A methionine at the very start of the target's chain marks one edge of this binding site. Beyond it lies a stretch of beta sheet with leucines, aromatic rings and a few aspartates, and a helix runs alongside. The target is a STAS/SEC14 domain-containing protein from Hymenobacter, possibly just one domain of it, and the binder is a nanobody. Every structure and binding effect here was computed, not measured, and could be mistaken.

Target sequence: MNLLLLQDTPIVSVYFDTKNNWLFSDWRGNLSLAQVQAGCLTIAQCFLERTYPRILNNNTDLTGMSPSAPPWLARDYLPHLGLAGIEYLAWVCAPSLLLKHLTGEAVRQLRAPTVATFDHLADAYAWLQNANVTHPGDMLPHRTPAQQAELNRRIAQLSDELQHYDQIAGRSLH

Starting nanobody: DVQLQASGGGSVQAGGSLRLSCVASQNTSDVLVRGWYRQVPGSQRERVALINPDRPYYAGSVEGRFTISRDNAKNSIYLQMNNLKPEDSAVYYCRAIDPEIYWGQGTQVTVSS

Here is the predicted structure of the unmutated complex.
């Protein structure tokens, strides 16, 4: 791997692997649904401006995650990654039988992108190296105006929901 | 395979300093030790500092007091810890990724009032 750090937050670090030309997301902590959503927004900022047909997602350092997060990901986030030009997602699971099960159920019905789950980062890495991408390199994906508008609307909606949540939480402290 | 050796822990009074070291088993730079983490028994492990490739990043609680650095010739990273507080007492671990995740065995830091 040859990792260039793109974004760094308390809960996720997002890298570009310059050797393999993919995004690598490295998560940590015990995450609420809102924190999972914020981390997804951080990753989305990276793939809105540049094409990354492959993502390596590492959850092995998570100590917990809301059981509501896998259903939300399957319903409201993962189906839209194809619009961003993502073809393959290698998902290294947290060491939790419940989260492995919920993640497996969440991705089983997904048609695009292709998602595979793993227990070990090395296995996910090898699998992702052998993926046959349609558009290798750093060119922007060919999105229709409708696809781009839908992607922008989903990201804007997520950003607005998180900002509104922060405002309500701040008011309730007074 | 990568093996990480962390060292430099010890006991100091508040306001004191310590320097941690982590050496990777490989002689050269492609598998880099990238960060320092700490853990208090019964708590979650937290990231203290990250270096990538030469740019440092810090947890807010240690910014301005701790300095991470790299020596590529020795395949090593360091954590200079100044103005130590009792809250900094923990086992400190170094971490590397290539492609599997590797942890050092940890080194104890104890800061007394």
């Amino acid at each position: 791997m040859n990792l260039l750090l793109l974004q760094d937050t308390p809960i996720v670090s997002v890298y570009f692997d310059t050797k393999n030309n993919w995004l690598f997301s490295d998560w940590r902590g015990n995450l609420s649904l809102a924190q999972v959503q914020a981390g997804c927004l951080t990753i989305a900022q990276c793939f809105l401006e540049r094409t990354y047909p492959r993502i390596l997602n590492n959850n092995t350092d998570l100590t917990g995650m809301s059981p509501s997060a896998p259903p939300w990901l399957a319903r409201d986030y993962l189906p839209h990654l194809g619009l961003a030009g993502i073809e393959y997602l290698a998902w290294v699971c947290a060491p939790s039988l419940l989260l492995k099960h919920l993640t497996g159920e969440a991705v089983r019905q997904l048609r695009a992108p292709t998602v595979a789950t793993f227990d070990h980062l090395a296995d996910a890495y090898a699998w992702l190296q052998n993926a046959n991408v349609t558009h290798p390199g750093d060119m922007l994906p060919h999105r229709t105006p409708a696809q781009q508008a839908e992607l922008n609307r989903r990201i804007a909606q997520l950003s607005d929901e998180l900002q509104h949540y922060d405002q309500i939480a701040g008011r309730s402290l007074h | 395979d990568v093996q990480l050796q962390a060292s430099g822990g010890g006991s100091v009074q508040a306001g004191g300093s310590l320097r941690l070291s982590c050496v990777a088993s490989q002689n050269t730079s492609d598998v880099l030790v990238r960060g320092w983490y700490r853990q208090v028994p019964g708590s979650q492990r937290e990231r203290v500092a990250l270096i990538n490739p030469d740019r440092p990043y810090y947890a807010g609680s240690v910014e301005g007091r701790f300095t991470i650095s790299r020596d590529n010739a020795k395949n090593s990273i360091y954590l200079q810890m100044n103005n130590l507080k009792p809250e900094d007492s923990a086992v400190y671990y170094c971490r590397a990724i290539d492609p599997e995740i590797y942890w050092g065995q940890g080194t104890q830091v104890t800061v007394s009032s």

Positions are numbered sequentially along each chain, not by an antibody scheme. In the starting model, the binder's CDR2 lay against the target's first strand, around L3 and L5, while CDR3 reached the target's D26 and D61 and the helix bearing L121, A122 and Y125. In the framework, the binder's R47 formed a salt bridge with the target's D8. Each candidate was made from the working design, the best one so far, and compared with it.

The first candidate combined L50Y, N52K and D98E. In CDR2, L50 had grazed the target's L5, D8 and Y15, and N52 had hydrogen-bonded to the backbone of its L3 and L5. In CDR3, D98 had bonded to the backbone of the target's M1. The substitutions were predicted to compromise affinity severely and were discarded. No reliable pose emerged. Lysine cannot both donate and accept hydrogen bonds as asparagine does, which is one possible cause among the three changes.

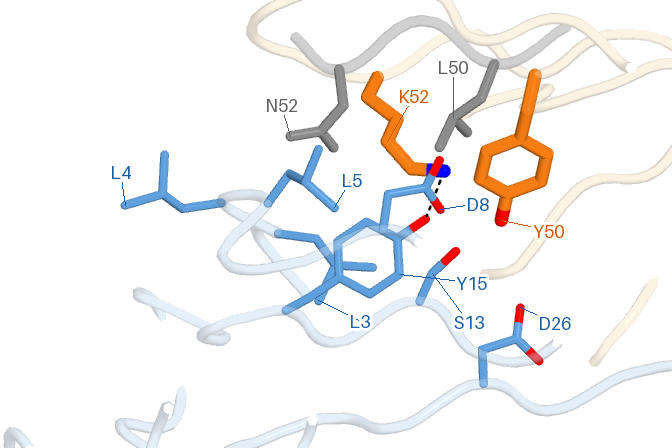
N52K and L50Y near the target's L3, L5, D8 and Y15, with old side chains in gray, new ones in orange and target residues in blue. Dashes in these pictures mark polar contacts in a single prediction; the text goes by what most predictions agree on, which may be fewer bonds.

Next came L50V alone, shortening the leucine that brushed the target's L5, D8 and Y15. The swap left a much weaker predicted binder and was dropped. Valine made no steady contact, and the binder's R47 and N52 lost hydrogen bonds to the target's S13 and L5 backbone, respectively. Despite its light touch, the leucine may have supported these neighbors.

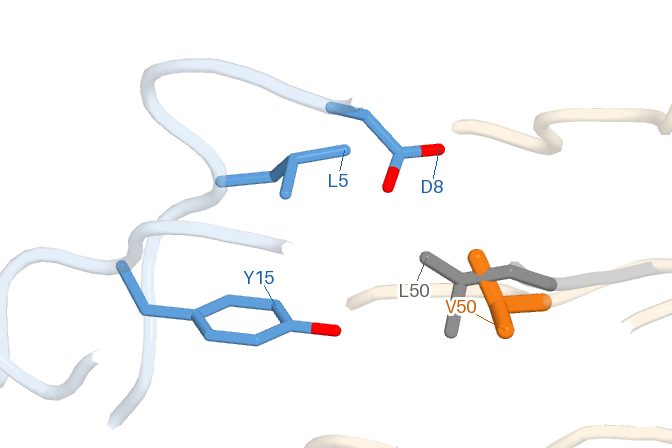
L50V beside the target's L5, D8 and Y15.

D98G removed the CDR3 side chain that bonded to the target's M1 backbone. The computed verdict was beneficial, and G98 entered the working design. Glycine only skimmed the target's M1 and L121, so new contacts do not explain the gain. Perhaps it eased the loop's turn, or removed a charge poorly suited to a greasy corner.

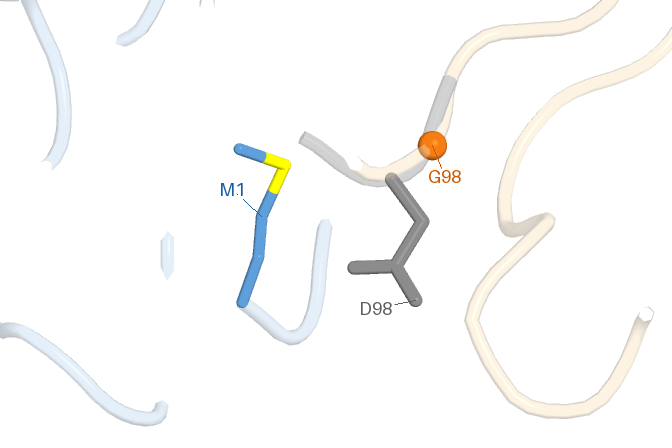
D98G next to the target's M1.

L32D, Y57R and I97L then altered all three CDRs. L32 had made no steady contact, Y57 had rested on the target's L5, and I97 on its L3 and F24. Predicted binding improved, and all three were kept. R57 and L97 retained those partners, while D32 packed against the target's N2 and hydrogen-bonded to its L3 backbone. The binder's P99 also reached M1. The new bond is an appealing explanation, though this candidate could not apportion credit.

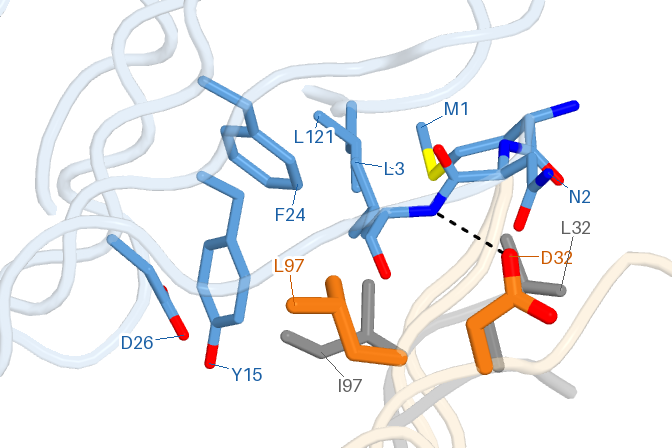
I97L and L32D with the target's M1, N2, L3 and F24.

Another candidate carried R57I, G98Y and P99F. R57 had leaned on the target's L5, G98 had skimmed M1 and L121, and P99 had packed against M1 and Y125. With these introduced, modelled binding weakened sharply, so none was retained. The pose shifted: I57 added the target's Y15 and Y98 met M1, but F99 merely grazed L121, giving up proline's contacts. Two adjacent aromatic rings may have been too bulky for this turn.

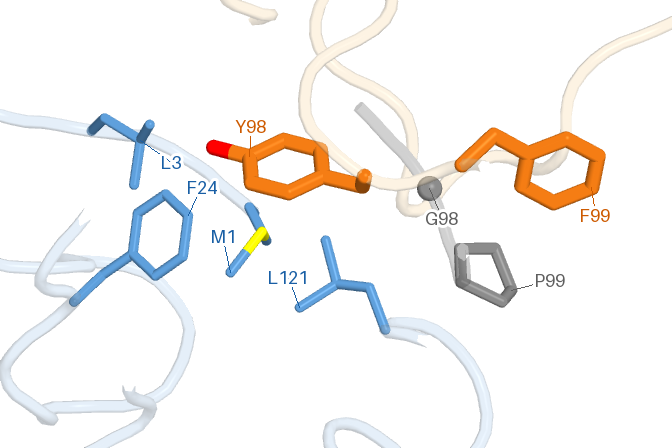
P99F and G98Y near the target's M1, L3, F24 and L121, with the old binder laid onto the new pose.

D30L, D32L and R57H followed. In CDR1, the binder's D30 had lightly touched the target's M1 and K19, and D32 had held the L3 backbone, while R57 in CDR2 lay on L5. The set was predicted to damage affinity badly and was rejected. It gave no dependable pose. A leucine side chain could not supply D32's hydrogen bond, but the starting design had docked with L32, so the other substitutions probably contributed.

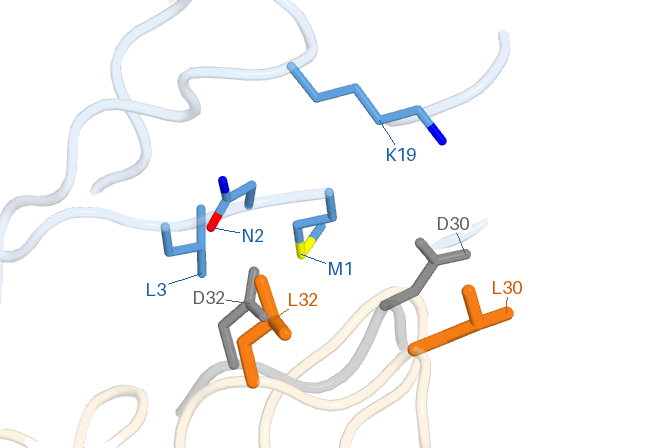
D32L and D30L near the target's M1, N2, L3 and K19.

D32R, R95K and G98A changed the aspartate bonded to the target's L3, the CDR3 arginine salt-bridged to its D26 and D61, and the glycine beside M1. Swapping them in made a far weaker predicted binder, and the working design stood. The complex had no convincing arrangement. Lysine keeps the charge but lacks arginine's broad, forked tip, so it may struggle to engage two aspartates. The charge reversal at 32 was also suspect.

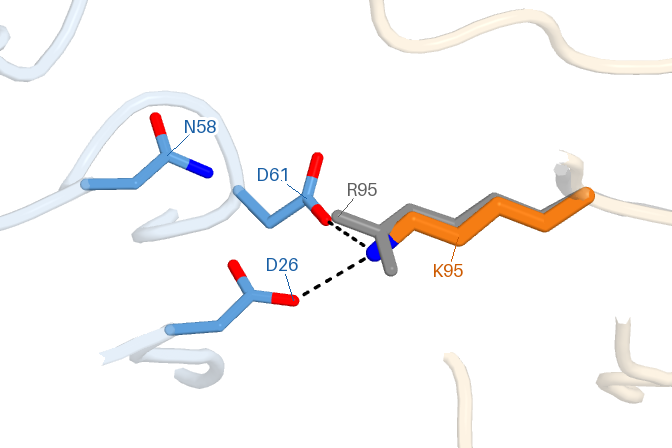
R95K with the target's D26, N58 and D61.

N52H, R95K and L97Q replaced the binder's links to the target's L3 and L5 backbone, its aspartate pair, and its L3 and F24 side chains, respectively. The predicted effect was strongly detrimental, and they were set aside. The model could not place the binder with confidence. Polar glutamine seems a poor partner for leucine and phenylalanine, although any of the three changes could have been responsible.

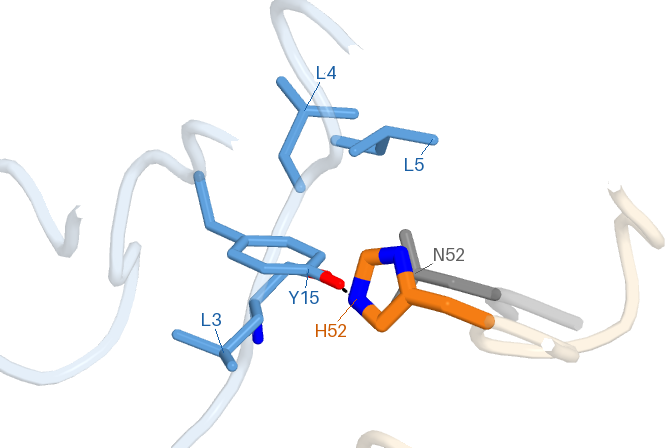
N52H beside the target's L3, L4, L5 and Y15.

N52F, R95L and G98R revisited the asparagine on the target's first strand, the arginine between D26 and D61, and the glycine near M1. Computed binding deteriorated greatly, and nothing was carried forward. The nanobody docked differently, with F52 on the target's F24 and L121, L95 without a steady partner, and R98 just reaching M1 and Y125. Hydrophobic side chains at 52 and 95 could not reproduce the polar bonds that probably set the original orientation.

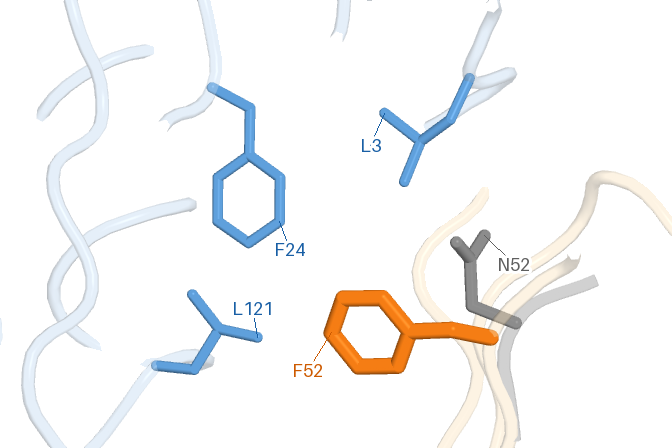
N52F near the target's L3, F24 and L121, with the old binder laid onto the new pose.

R55K changed a CDR2 residue with no steady target contact. With lysine there, predicted binding stayed about the same, and the working design kept R55. Lysine found no partner either, as might be expected of a like-for-like exchange outside the interface.

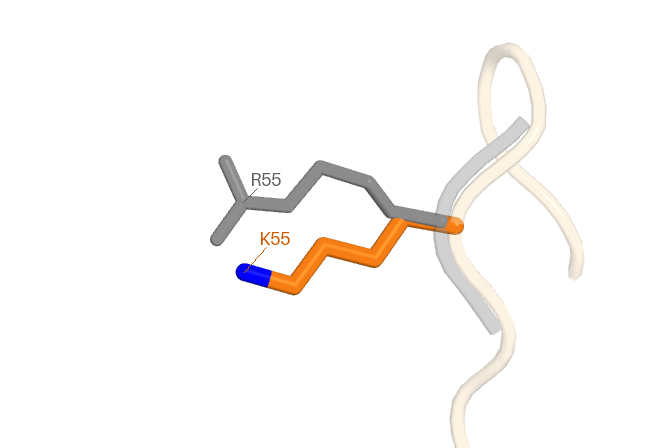
R55K, with no target residue close enough to be drawn.

D32E, P99I and E100R came together. D32 had engaged the target's N2 and L3 backbone, P99 its M1 and Y125, and E100 its A122. The trio was predicted to boost affinity and joined the working design. E32 kept the backbone bond and packed against M1, N2 and L3, while I99 covered M1, A122 and Y125. R100 made no steady contact. A few contacts elsewhere went, including the binder's R47 with the target's S13 and L97 with L3. Glutamate's reach and isoleucine's greasy surface plausibly compensated, but neither was tested alone.

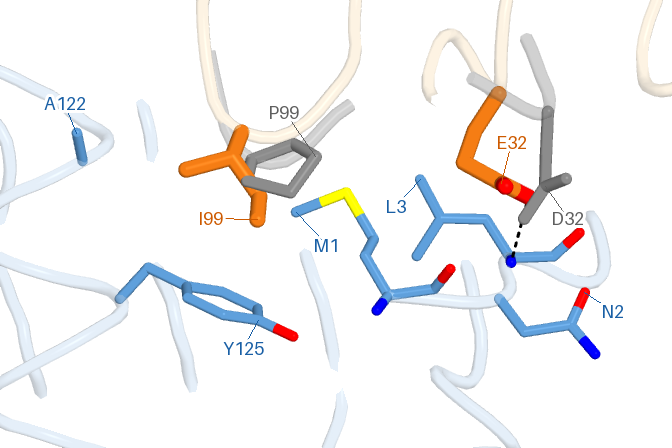
P99I and D32E with the target's M1, N2, L3, A122 and Y125.

L97I restored the starting residue where leucine now packed on the target's F24. This left a weaker predicted binder, so L97 stayed. Isoleucine touched both F24 and L3, but the binder's I99 lost the target's M1. Branching nearer the backbone may have nudged the loop, making the added contact a poor trade.

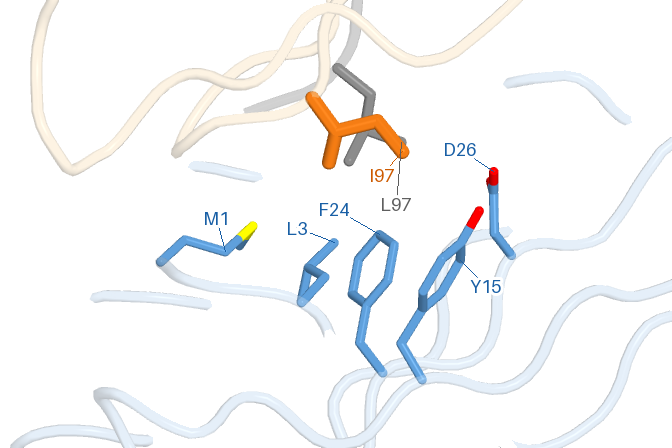
L97I among the target's M1, L3, Y15, F24 and D26.

E32V replaced the glutamate that lay along the target's first three residues and bonded to its L3 backbone. The model judged it highly detrimental, and E32 was retained. Valine had no lasting contact, the pose shifted, and the binder's N52 lost its hold on the target's L5 backbone and Y15. This single substitution suggested that a hydrogen-bonding side chain at 32 helped align CDR2 as well.

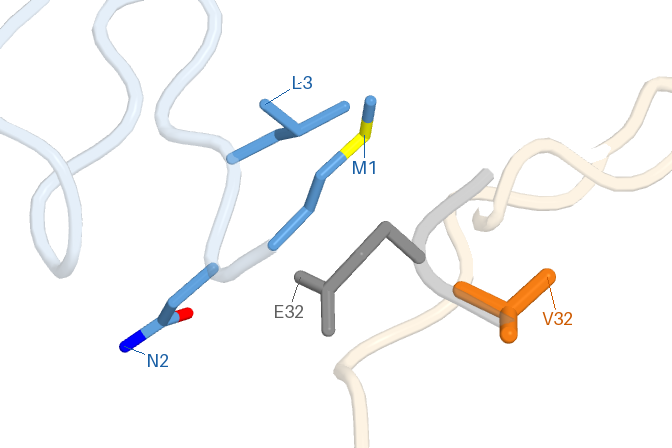
E32V next to the target's M1, N2 and L3.

L50M changed the leucine that lightly touched the target's L5, D8, S13 and Y15. Predicted binding remained comparable, and L50 was kept. Methionine packed on Y15, and the binder's R47 regained its bond to S13, without a net benefit. Taken with L50V, this suggested that the position needed at least leucine's reach.

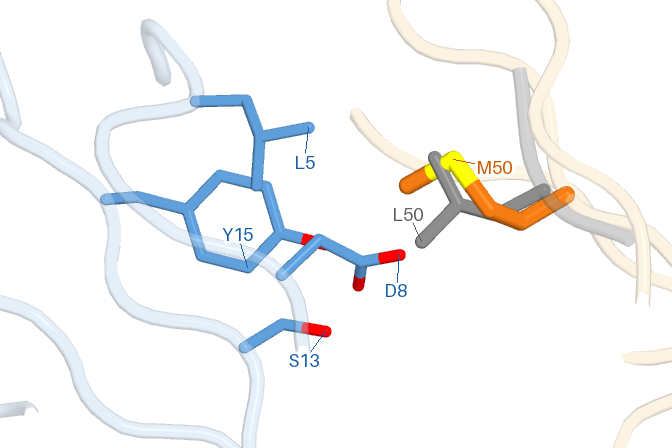
L50M beside the target's L5, D8, S13 and Y15.

L50V, R57S and R95K altered that same leucine, the arginine now resting on the target's L5 and D8, and the arginine bridging D26 and D61. Once they were introduced, expected binding fell steeply, and the candidate was dropped. No trustworthy pose was found. L50V had been damaging alone in the starting design, so this said little about the other two.

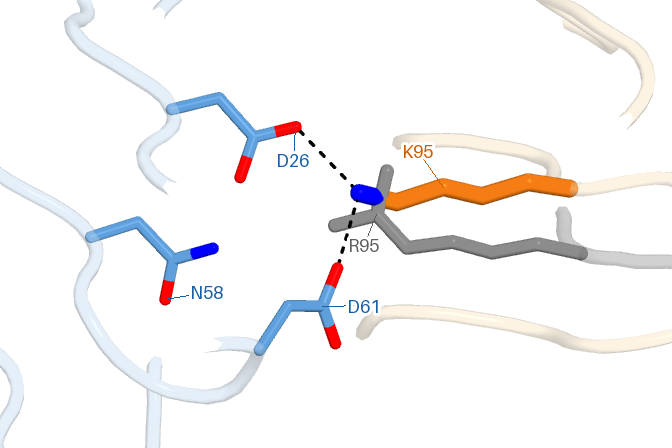
R95K near the target's D26, N58 and D61.

V33L, L50V and I99V changed the CDR1 valine packed on the target's Y15, the leucine near that ring, and the isoleucine spanning M1, A122 and Y125. They were predicted to compromise affinity heavily and were not adopted. The binder had no well-defined placement. All three preserved hydrophobic character, suggesting that shape mattered too, although L50V alone might account for the loss.

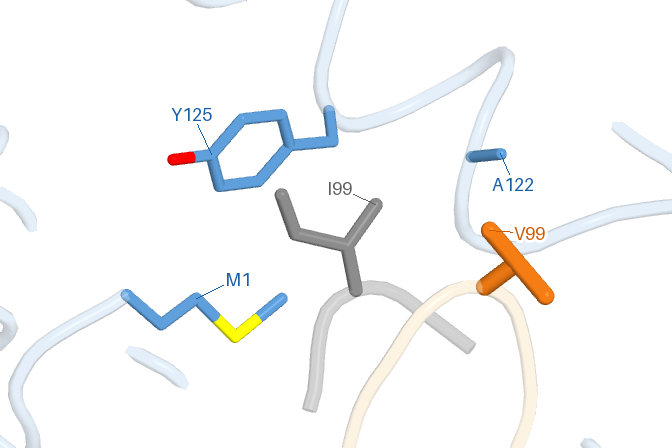
I99V with the target's M1, A122 and Y125.

R95Y, L97F and I99V reworked CDR3, where the old residues had met the target's aspartate pair, its F24, and its M1, A122 and Y125, respectively. The result was a far weaker predicted binder, leaving the working design unchanged. No credible pose formed. Tyrosine could not make the salt bridges, and two new rings may have crowded the sheet.

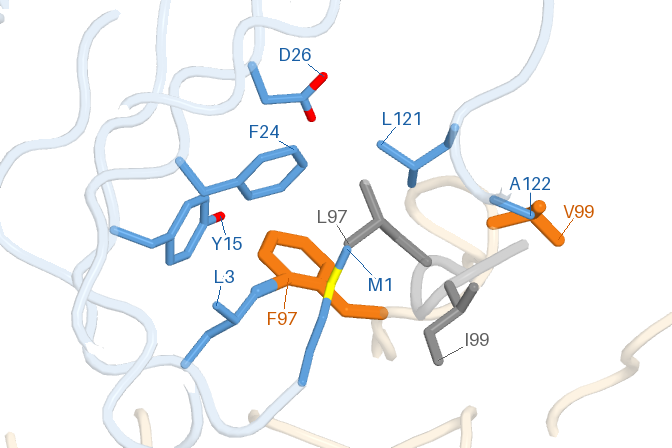
I99V and L97F near the target's M1, L3, F24, L121 and A122.

The best design overall was the one formed by adding D32E, P99I and E100R. Relative to the start, it carried L32E, Y57R, I97L, D98G, P99I and E100R. It was predicted to bind far better, with a confidently modelled interface.

Final nanobody: DVQLQASGGGSVQAGGSLRLSCVASQNTSDVEVRGWYRQVPGSQRERVALINPDRPRYAGSVEGRFTISRDNAKNSIYLQMNNLKPEDSAVYYCRALGIRIYWGQGTQVTVSS

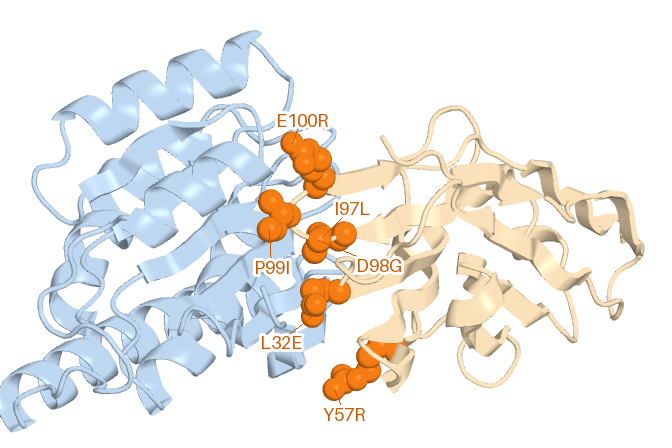
The final complex, with the target in pale blue, the binder in pale orange and side chains that differ from the start as orange spheres.

For this target, the predictions favor polar anchors around a closely fitted hydrophobic patch. The backbone of the target's first strand wants hydrogen-bonding partners, supplied by an acidic residue at binder position 32 and asparagine at 52. Its D26 and D61 pair with the binder's R95, and its D8 with R47. Every candidate replacing N52 or R95 fared much worse, though always alongside other substitutions, and R47 was never varied.

On the hydrophobic side, the models favor leucine over isoleucine at binder position 97, against the target's F24, and leucine or methionine at 50, near Y15. The best design also placed I99 across the target's M1, A122 and Y125, I101 on L121, V33 on Y15 and R57 over L5 and D8. Glycine was preferred to aspartate at 98, while 55 accepted lysine. The clearest things to avoid are valine at 32 or 50. Combinations that disturb the polar anchors or put aromatic bulk into CDR3 also look unpromising.